# A minibinder against a pentatricopeptide repeat protein

An isoleucine on a loop marked one end of the target site, presenting a branched hydrocarbon side chain beside an arginine and a threonine. The rest of the site was largely helical. The target was a pentatricopeptide repeat-containing protein from Frankliniella fusca, possibly a single domain of it, and the binder had 83 residues.

Target sequence: MNLGRVSRTVLPNEKRITAPANMPELPLGTKSALKEYESFLAKSDLNLAAVCDYMSSYVRTSVADPERKSANKIPSQLLRNSLAQEMNLEGGNGKIAFRSLKLYKVFQGTLQAAFPDSDLEVADDALRRWLKDAK

Starting binder sequence: ERERERERRRRFRKAFRREARALADKNKTKEELRESYDRLEDVLRERLDRYEVEEVMRIIRLLIRFGANEEDFEEILEAILSR

The predicted pose of the binder on its target:
Amino acid sequence: MNLGRVSRTVLPNEKRITAPANMPELPLGTKSALKEYESFLAKSDLNLAAVCDYMSSYVRTSVADPERKSANKIPSQLLRNSLAQEMNLEGGNGKIAFRSLKLYKVFQGTLQAAFPDSDLEVADDALRRWLKDAK
Amino acid sequence: ERERERERRRRFRKAFRREARALADKNKTKEELRESYDRLEDVLRERLDRYEVEEVMRIIRLLIRFGANEEDFEEILEAILSR
Repeated sequence: MNLGRVSRTVLPNEKRITAPANMPELPLGTKSALKEYESFLAKSDLNLAAVCDYMSSYVRTSVADPERKSANKIPSQLLRNSLAQEMNLEGGNGKIAFRSLKLYKVFQGTLQAAFPDSDLEVADDALRRWLKDAK
Repeated sequence: ERERERERRRRFRKAFRREARALADKNKTKEELRESYDRLEDVLRERLDRYEVEEVMRIIRLLIRFGANEEDFEEILEAILSR
């Protein structure tokens, strides 16, 4: 079919075969919202995959340094700065370890699908800096 | 009419399971995996429209990356057939 296809799919969520039930809202601003979202992601790998698929719209592939730019965008769609301030990547200094969360699997799964040959070290470096710089 | 639909659902389940198991085979080459994805896509077209096929295929690719097991594929199969 060639009827002026849009640059991205614009389908209602209620029509999706794999749409998760009761998907909580993003971005997350509190530890309570984080706990709820982590529970949602832990219920099934389908929930995890569905969120990764949603995040893929923020990946930038036709720009310079696409892994880094994508890795800077995705965390801002997952976390408000108020919650990000309570985290770092590894969990030092009494902060929440982002690397231990299902949200980290969302971050990495999204980027691995977009950059399948990458070890994602550039993405992890960008994420570490993004969390360190959160205000 | 009911009998024909039961037969179509049975054939679809069988074909879906066969191709999903083929995708889970860790010993496949990159080319063999591509062929398995193509065959699964053809199976899905028997019951799903183009946008639905694209959605399911994106999800299956993600599940394969997460190390998906048979339970994950069964959940998708149930979602398709419960429409």

All structures and effects described here came from a structural model, and remain unverified predictions.

The binder's third helix ran from the target's loop (R16, I17, T18) across a helical patch that included D45, L46, L48, A49, C52 and D53. Its fourth helix lay against the target's L46. Each variant was made from, and compared with, the best design so far, called the parent sequence.

## Y to E at position 51, I to Y at 59, I to L at 76

Here the three substitutions sharply lowered predicted binding, and the starting design remained the parent. The binder's Y51 had touched the target's L11, I59 had rested on target T18, A49 and D53, and I76 had met target L46. The variant could not be placed reliably. A bulky tyrosine may have crowded the middle of the interface, but no single substitution could be blamed.

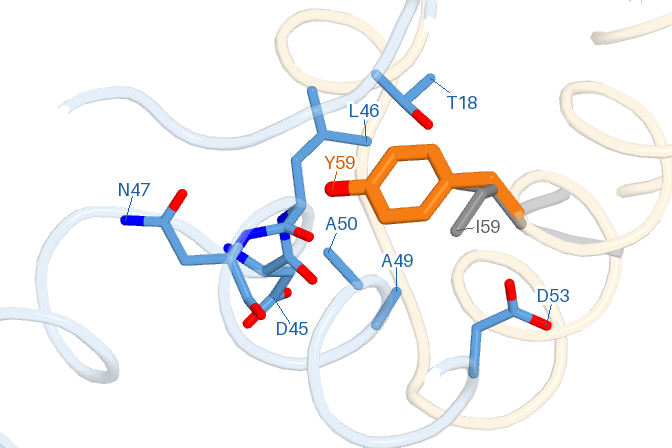
I to Y at position 59, overlaid on the parent's pose near target T18, A49 and D53, with the old side chain gray, the new one orange and target residues blue. In every panel, a dashed line is a polar contact in that particular model; the text goes by what most predictions agree on, which may be fewer bonds.

## F to L at position 66

With F to L at position 66, predicted affinity was roughly maintained, and the parent was kept. The ring, on the binder's third helix, had covered the target's L48, A49 and C52. Leucine retained L48 and A49 but fell short of C52. Being hydrophobic too, it apparently did enough of the same job in this background.

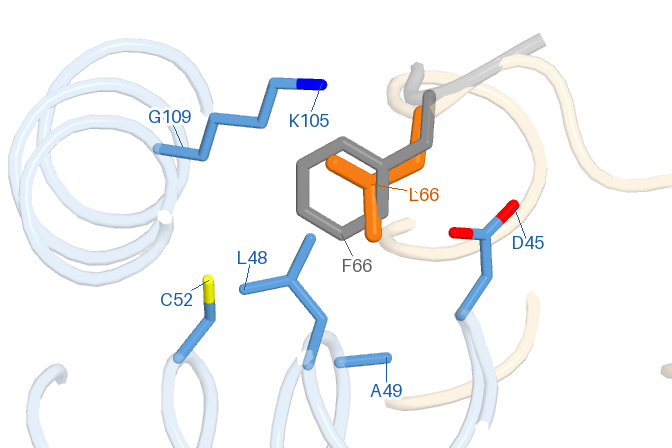
F to L at position 66, with target L48, A49 and C52.

## L to N at position 62

Introduced into this binder, L to N at position 62 was a predicted setback and was dropped. One turn back along the helix from F66, the leucine had lain against the target's A49, C52 and D53. Asparagine kept only A49, adding a hydrogen bond to its backbone. That bond probably could not repay the lost packing and the cost of stripping water from an amide.

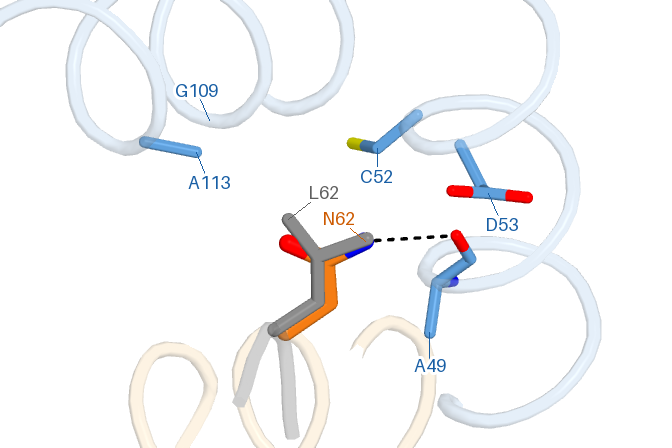
L to N at position 62, with target A49, C52 and D53.

## Y to P at position 51, E to Q at 52, R to Q at 83

The binder bearing these three substitutions outperformed the parent in the model and became the new parent. Proline gave up the tyrosine's contact with the target's L11, while both glutamines touched target I17, as their predecessors had. Neutral side chains may suit the surroundings of an isoleucine better than charged ones, and proline can fit well at the start of a helix. The contacts did not explain the gain, however, and credit belonged to the set.

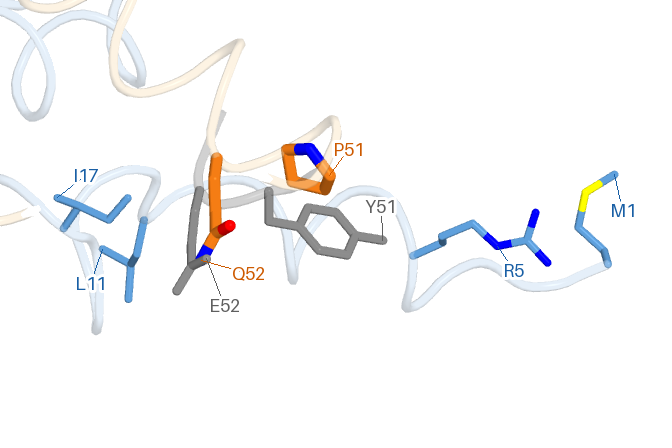
Y to P at position 51 and E to Q at 52, with target L11 and I17.

## E to F at position 55, L to F at 62, F to W at 66

This triple change seemed to hurt predicted binding badly and was rejected. The binder's E55 had hydrogen-bonded to the target's T18 and to the backbone of I17 and T18, which a phenylalanine side chain cannot do. Larger rings also arrived at binder positions 62 and 66, both facing the target's A49 and C52. No dependable complex emerged, so lost bonds and crowding were both plausible causes.

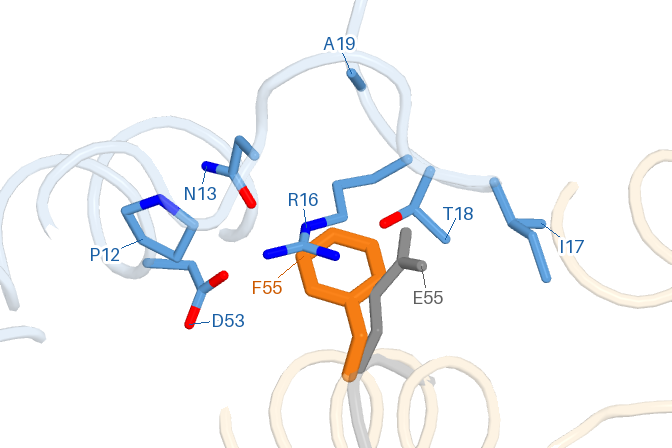
E to F at position 55, overlaid on the parent's pose near target R16, I17 and T18.

## E to H at position 55

Here E to H at position 55 lowered predicted binding, and glutamate stayed. Histidine still touched the target's R16 and bonded to the I17 backbone, but the bonds to T18 disappeared. The binder's I59 also left T18, and new contacts from binder Q52, I76 and A79 did not compensate. A carboxylate can accept several hydrogen bonds at once, which probably suited this loop better than an imidazole ring.

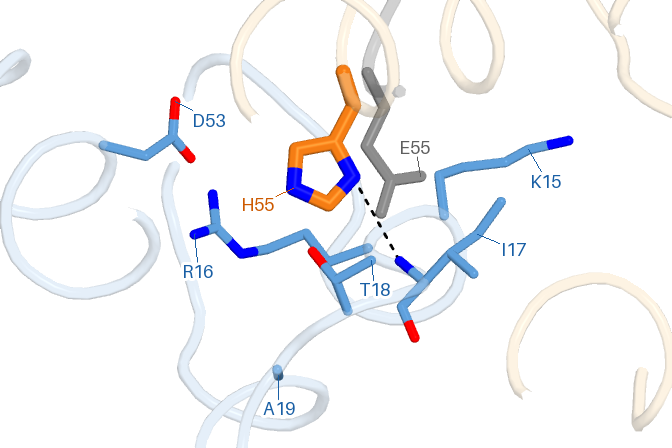
E to H at position 55, with target R16, I17 and T18.

## L to K at position 62, L to I at 63, A to M at 79

With these substitutions, predicted affinity worsened greatly, and none was retained. The binder's neighbouring leucines had flanked the target's A49, with L63 also reaching D45 and L46, while binder A79 had only grazed target I17. The model found no convincing arrangement for the variant. Burying a lysine was one likely cost, though the other two substitutions could have contributed.

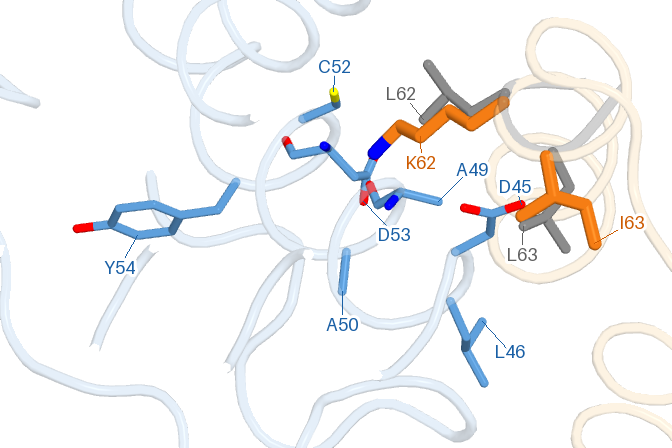
L to K at position 62 and L to I at 63, overlaid on the parent's pose near target L46, A49 and C52.

## F to L at position 66, in the P51, Q52, Q83 background

Introduced into this parent, F to L at position 66 was a setback for predicted binding and was discarded. The ring now reached the target's G109 as well as L48, A49 and C52, whereas leucine again met only L48 and A49. The binder's R65 also moved from target Q112 to A113, and binder D72 came against target D45. With more contact to lose, a substitution that had been neutral may have become costly.

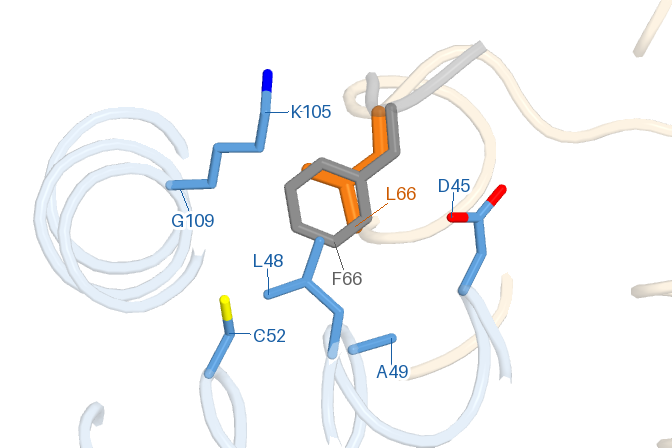
F to L at position 66, with target L48, A49, C52 and G109.

## L to K at position 63

The binder bearing L to K at position 63 fell far below the parent in the model and was set aside. The leucine had sat against the target's D45, L46 and A49, and with lysine the binder had no reliable placement. Although the nearby aspartate might have offered a salt bridge, the mostly nonpolar surroundings probably made a charge too costly.

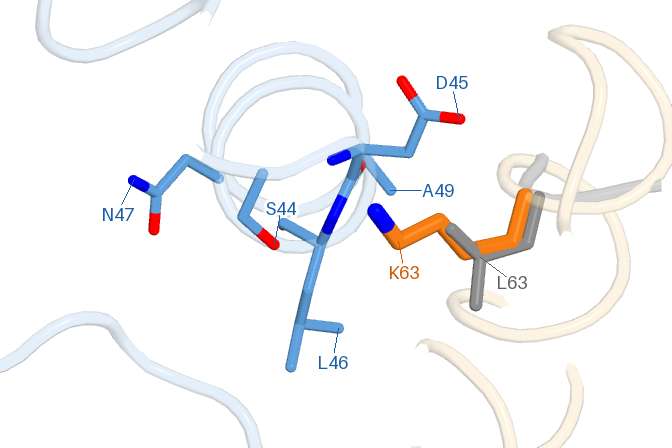
L to K at position 63, overlaid on the parent's pose near target D45, L46 and A49.

## Q to V at position 52

The Q to V change at position 52 seemed to hurt predicted binding severely, so glutamine stayed. It had touched the target's I17 from early in the third helix, and valine left the complex poorly defined. Valine is shorter than glutamine or glutamate and branches at the beta carbon, which helices tend to disfavor. Either feature might have mattered, but the contacts did not explain so large a loss.

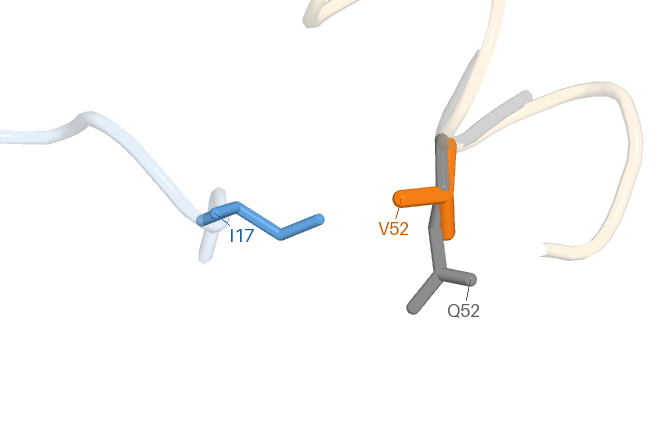
Q to V at position 52, overlaid on the parent's pose beside target I17.

## V to N at position 56

Here V to N at position 56 lowered predicted binding steeply, and the parent stood. The valine, one turn beyond Q52, had also rested on the target's I17. No trustworthy binding geometry was found with asparagine. Though similar in size, it carries an amide that needs hydrogen-bond partners, and an isoleucine side chain offers none.

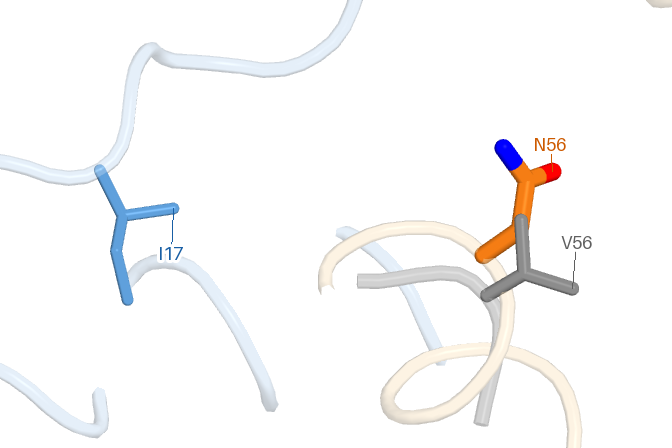
V to N at position 56, beside target I17.

## L to A at position 48

With L to A at position 48, predicted affinity was about the same, and the substitution was not adopted. From a binder loop, the leucine had only brushed the target's I17. Alanine made no lasting contact, while the binder's I80 came to touch I17. There was apparently little to lose at this edge.

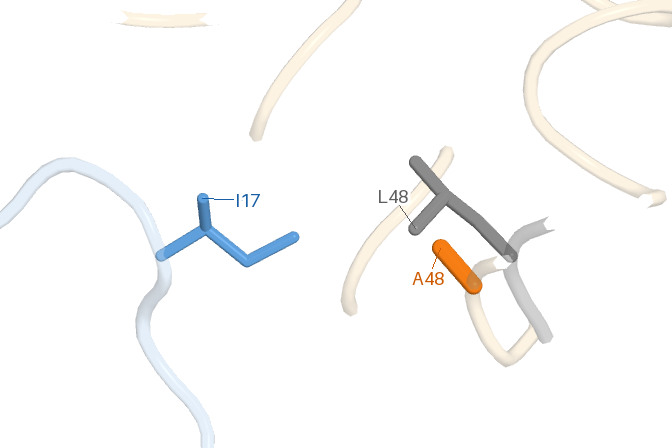
L to A at position 48, near target I17.

## A to I at position 79

Introduced into this binder, A to I at position 79 improved predicted binding and was carried forward. On the fourth helix, alanine had scarcely reached the target's I17, whereas isoleucine settled against it. The binder's E55 also made closer contact with target T18. The larger hydrocarbon probably filled a gap and shielded more of I17 from water.

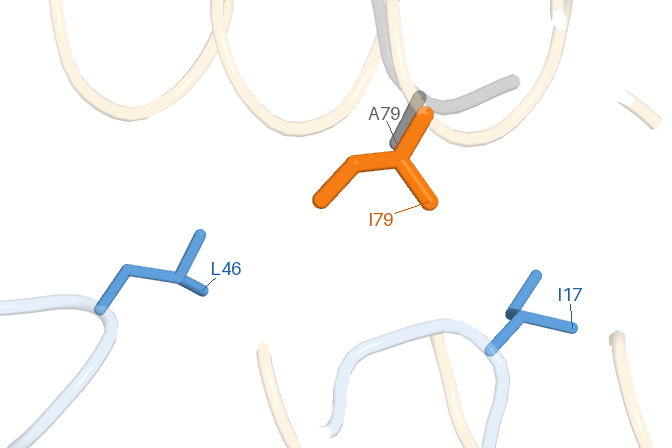
A to I at position 79, with target I17 and L46.

## E to Y at position 55

The binder bearing E to Y at position 55 underperformed the parent in the model and was not kept. Tyrosine lost the glutamate's hydrogen bonds to the target loop and merely skimmed target A50 and D53. The binder shifted, its I59 leaving target T18 and D53 while its D72 met target D45. As with histidine, the result suggested that glutamate helped hold the helix in register with the loop.

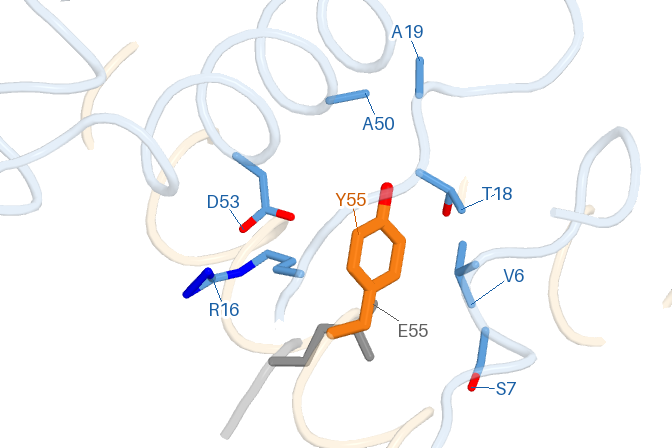
E to Y at position 55, with target R16, T18, A50 and D53.

## L to E at position 63

The L to E change at position 63 seemed to hurt predicted binding greatly and was abandoned. Glutamate put a negative charge where leucine had met the target's D45, L46 and A49, and the model could no longer seat the binder reliably. Repulsion from D45 may have contributed, but lysine had fared badly too. The simpler inference was that this position needed a nonpolar side chain.

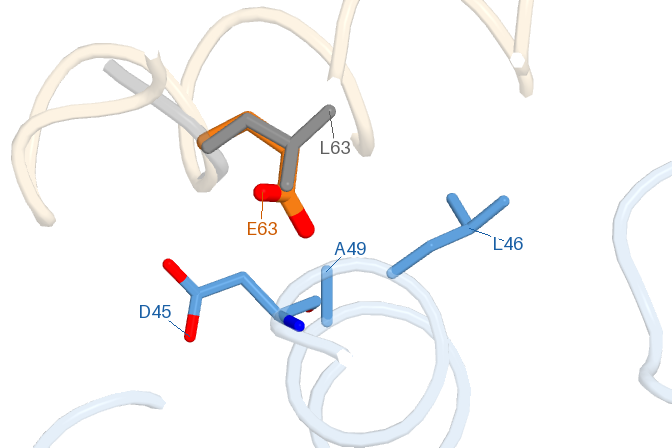
L to E at position 63, overlaid on the parent's pose near target D45, L46 and A49.

## L to K at position 62

Here L to K at position 62 sharply lowered predicted binding, and leucine remained. It had covered the target's A49 and C52, and with lysine no credible complex formed, despite the nearby target D53. This substitution was thus damaging even without its earlier companions. Together with the asparagine variant, it pointed to a surface that favored hydrocarbon over polar groups.

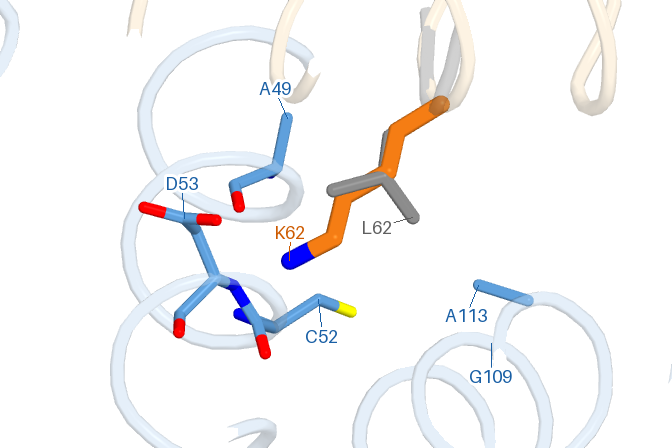
L to K at position 62, overlaid on the parent's pose near target A49, C52 and D53.

## I to L at position 76

With I to L at position 76, predicted affinity improved, and this variant became the parent. Both isomers touched the target's L46. After the substitution, however, the binder's A68 and D72 lay against target D45, and D72 hydrogen-bonded to its backbone. Moving the branch away from the main chain may have let the fourth helix sit more snugly. In hindsight, the first variant had probably suffered from its other substitutions, although its background differed.

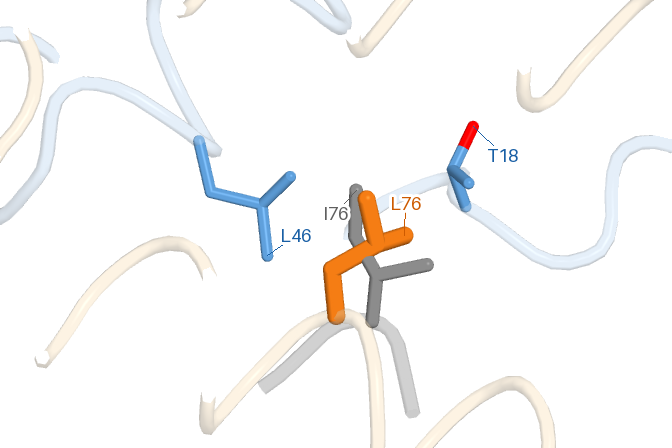
I to L at position 76, with target T18 and L46.

## Q to F at position 52, E to R at 75, Q to A at 83

Introduced together, these substitutions were a predicted setback and were not retained. The binder's R75 kept the contact with target L46 and added a hydrogen bond to target S44. Binder F52 still touched target I17, but A83 did not, and binder L48 and V56 lost it too. Binder E55 also lay less closely against target T18. Loosening around the loop probably outweighed the new bond, though the individual effects could not be separated.

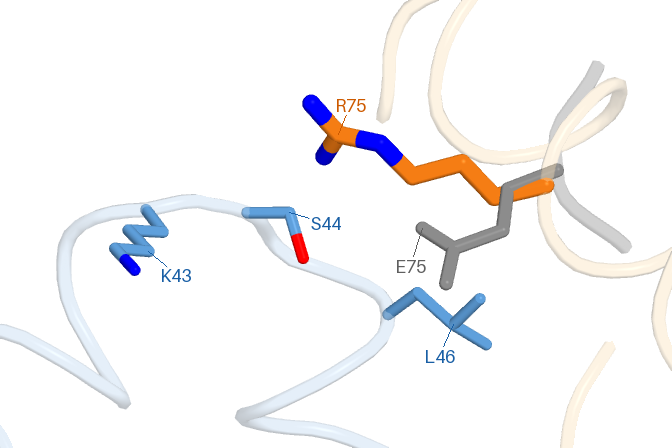
E to R at position 75, with target K43, S44 and L46.

## M to I at position 57, L to K at 62, F to L at 66

The binder bearing these substitutions did far worse than the parent in the model and was rejected. The binder's M57 had made no regular contact with the target, whereas L62 and F66 had together covered target L48, A49, C52 and G109. The variant's placement was uncertain. Lysine at 62 was the leading suspect, given its earlier effect alone, and leucine at 66 may have added to the loss.

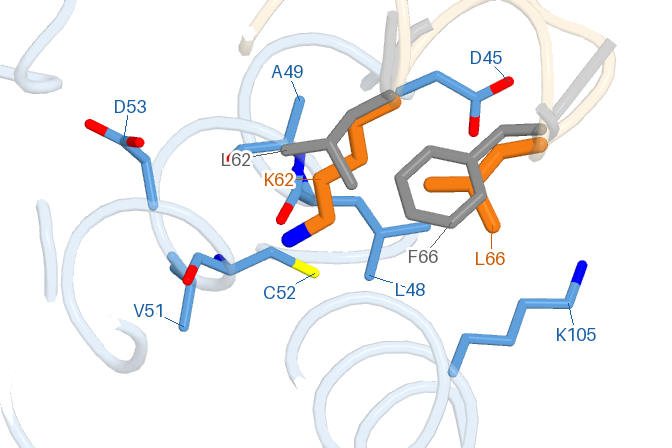
F to L at position 66 and L to K at 62, overlaid on the parent's pose near target L48, A49 and C52.

## The best design and what the target favored

The best design carried Y to P at position 51, E to Q at 52, I to L at 76, A to I at 79 and R to Q at 83. It was predicted to bind far better than the starting design, with a confidently modelled interface.

Final binder sequence: ERERERERRRRFRKAFRREARALADKNKTKEELRESYDRLEDVLRERLDRPQVEEVMRIIRLLIRFGANEEDFEELLEIILSQ

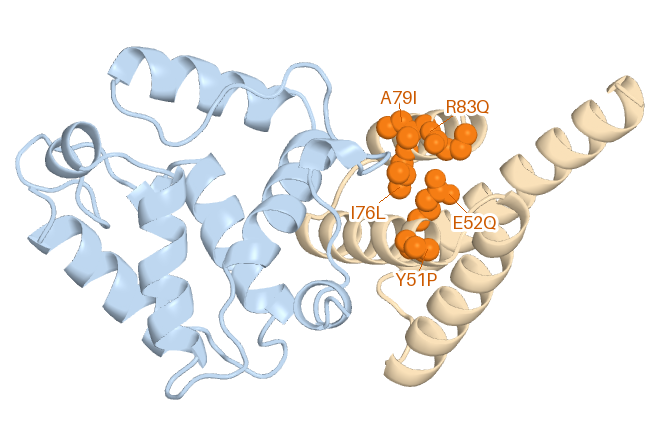
The whole final complex, with the target pale blue, the binder pale orange and side chains that differ from the start as orange spheres.

At the target's loop, the predictions favored surrounding I17 with hydrocarbon, from valine at binder position 56 and isoleucine at 79, alongside glutamines at 52 and 83. Glutamate at 55 supplied hydrogen bonds to T18 and the loop backbone that neither histidine nor tyrosine matched.

On the target's helical patch, they favored leucines at binder positions 62 and 63 and phenylalanine at 66 around A49, with leucine at 76 against L46. The binder's I59 and the salt bridge from its R58 to target D53 persisted, but neither was tested alone.

The predictions argued against asparagine at binder positions 56 and 62, lysine at 62, either charge at 63, and valine at 52. Even with aspartates nearby, the model preferred a close nonpolar fit, and a new hydrogen bond did not appear to make up for lost packing.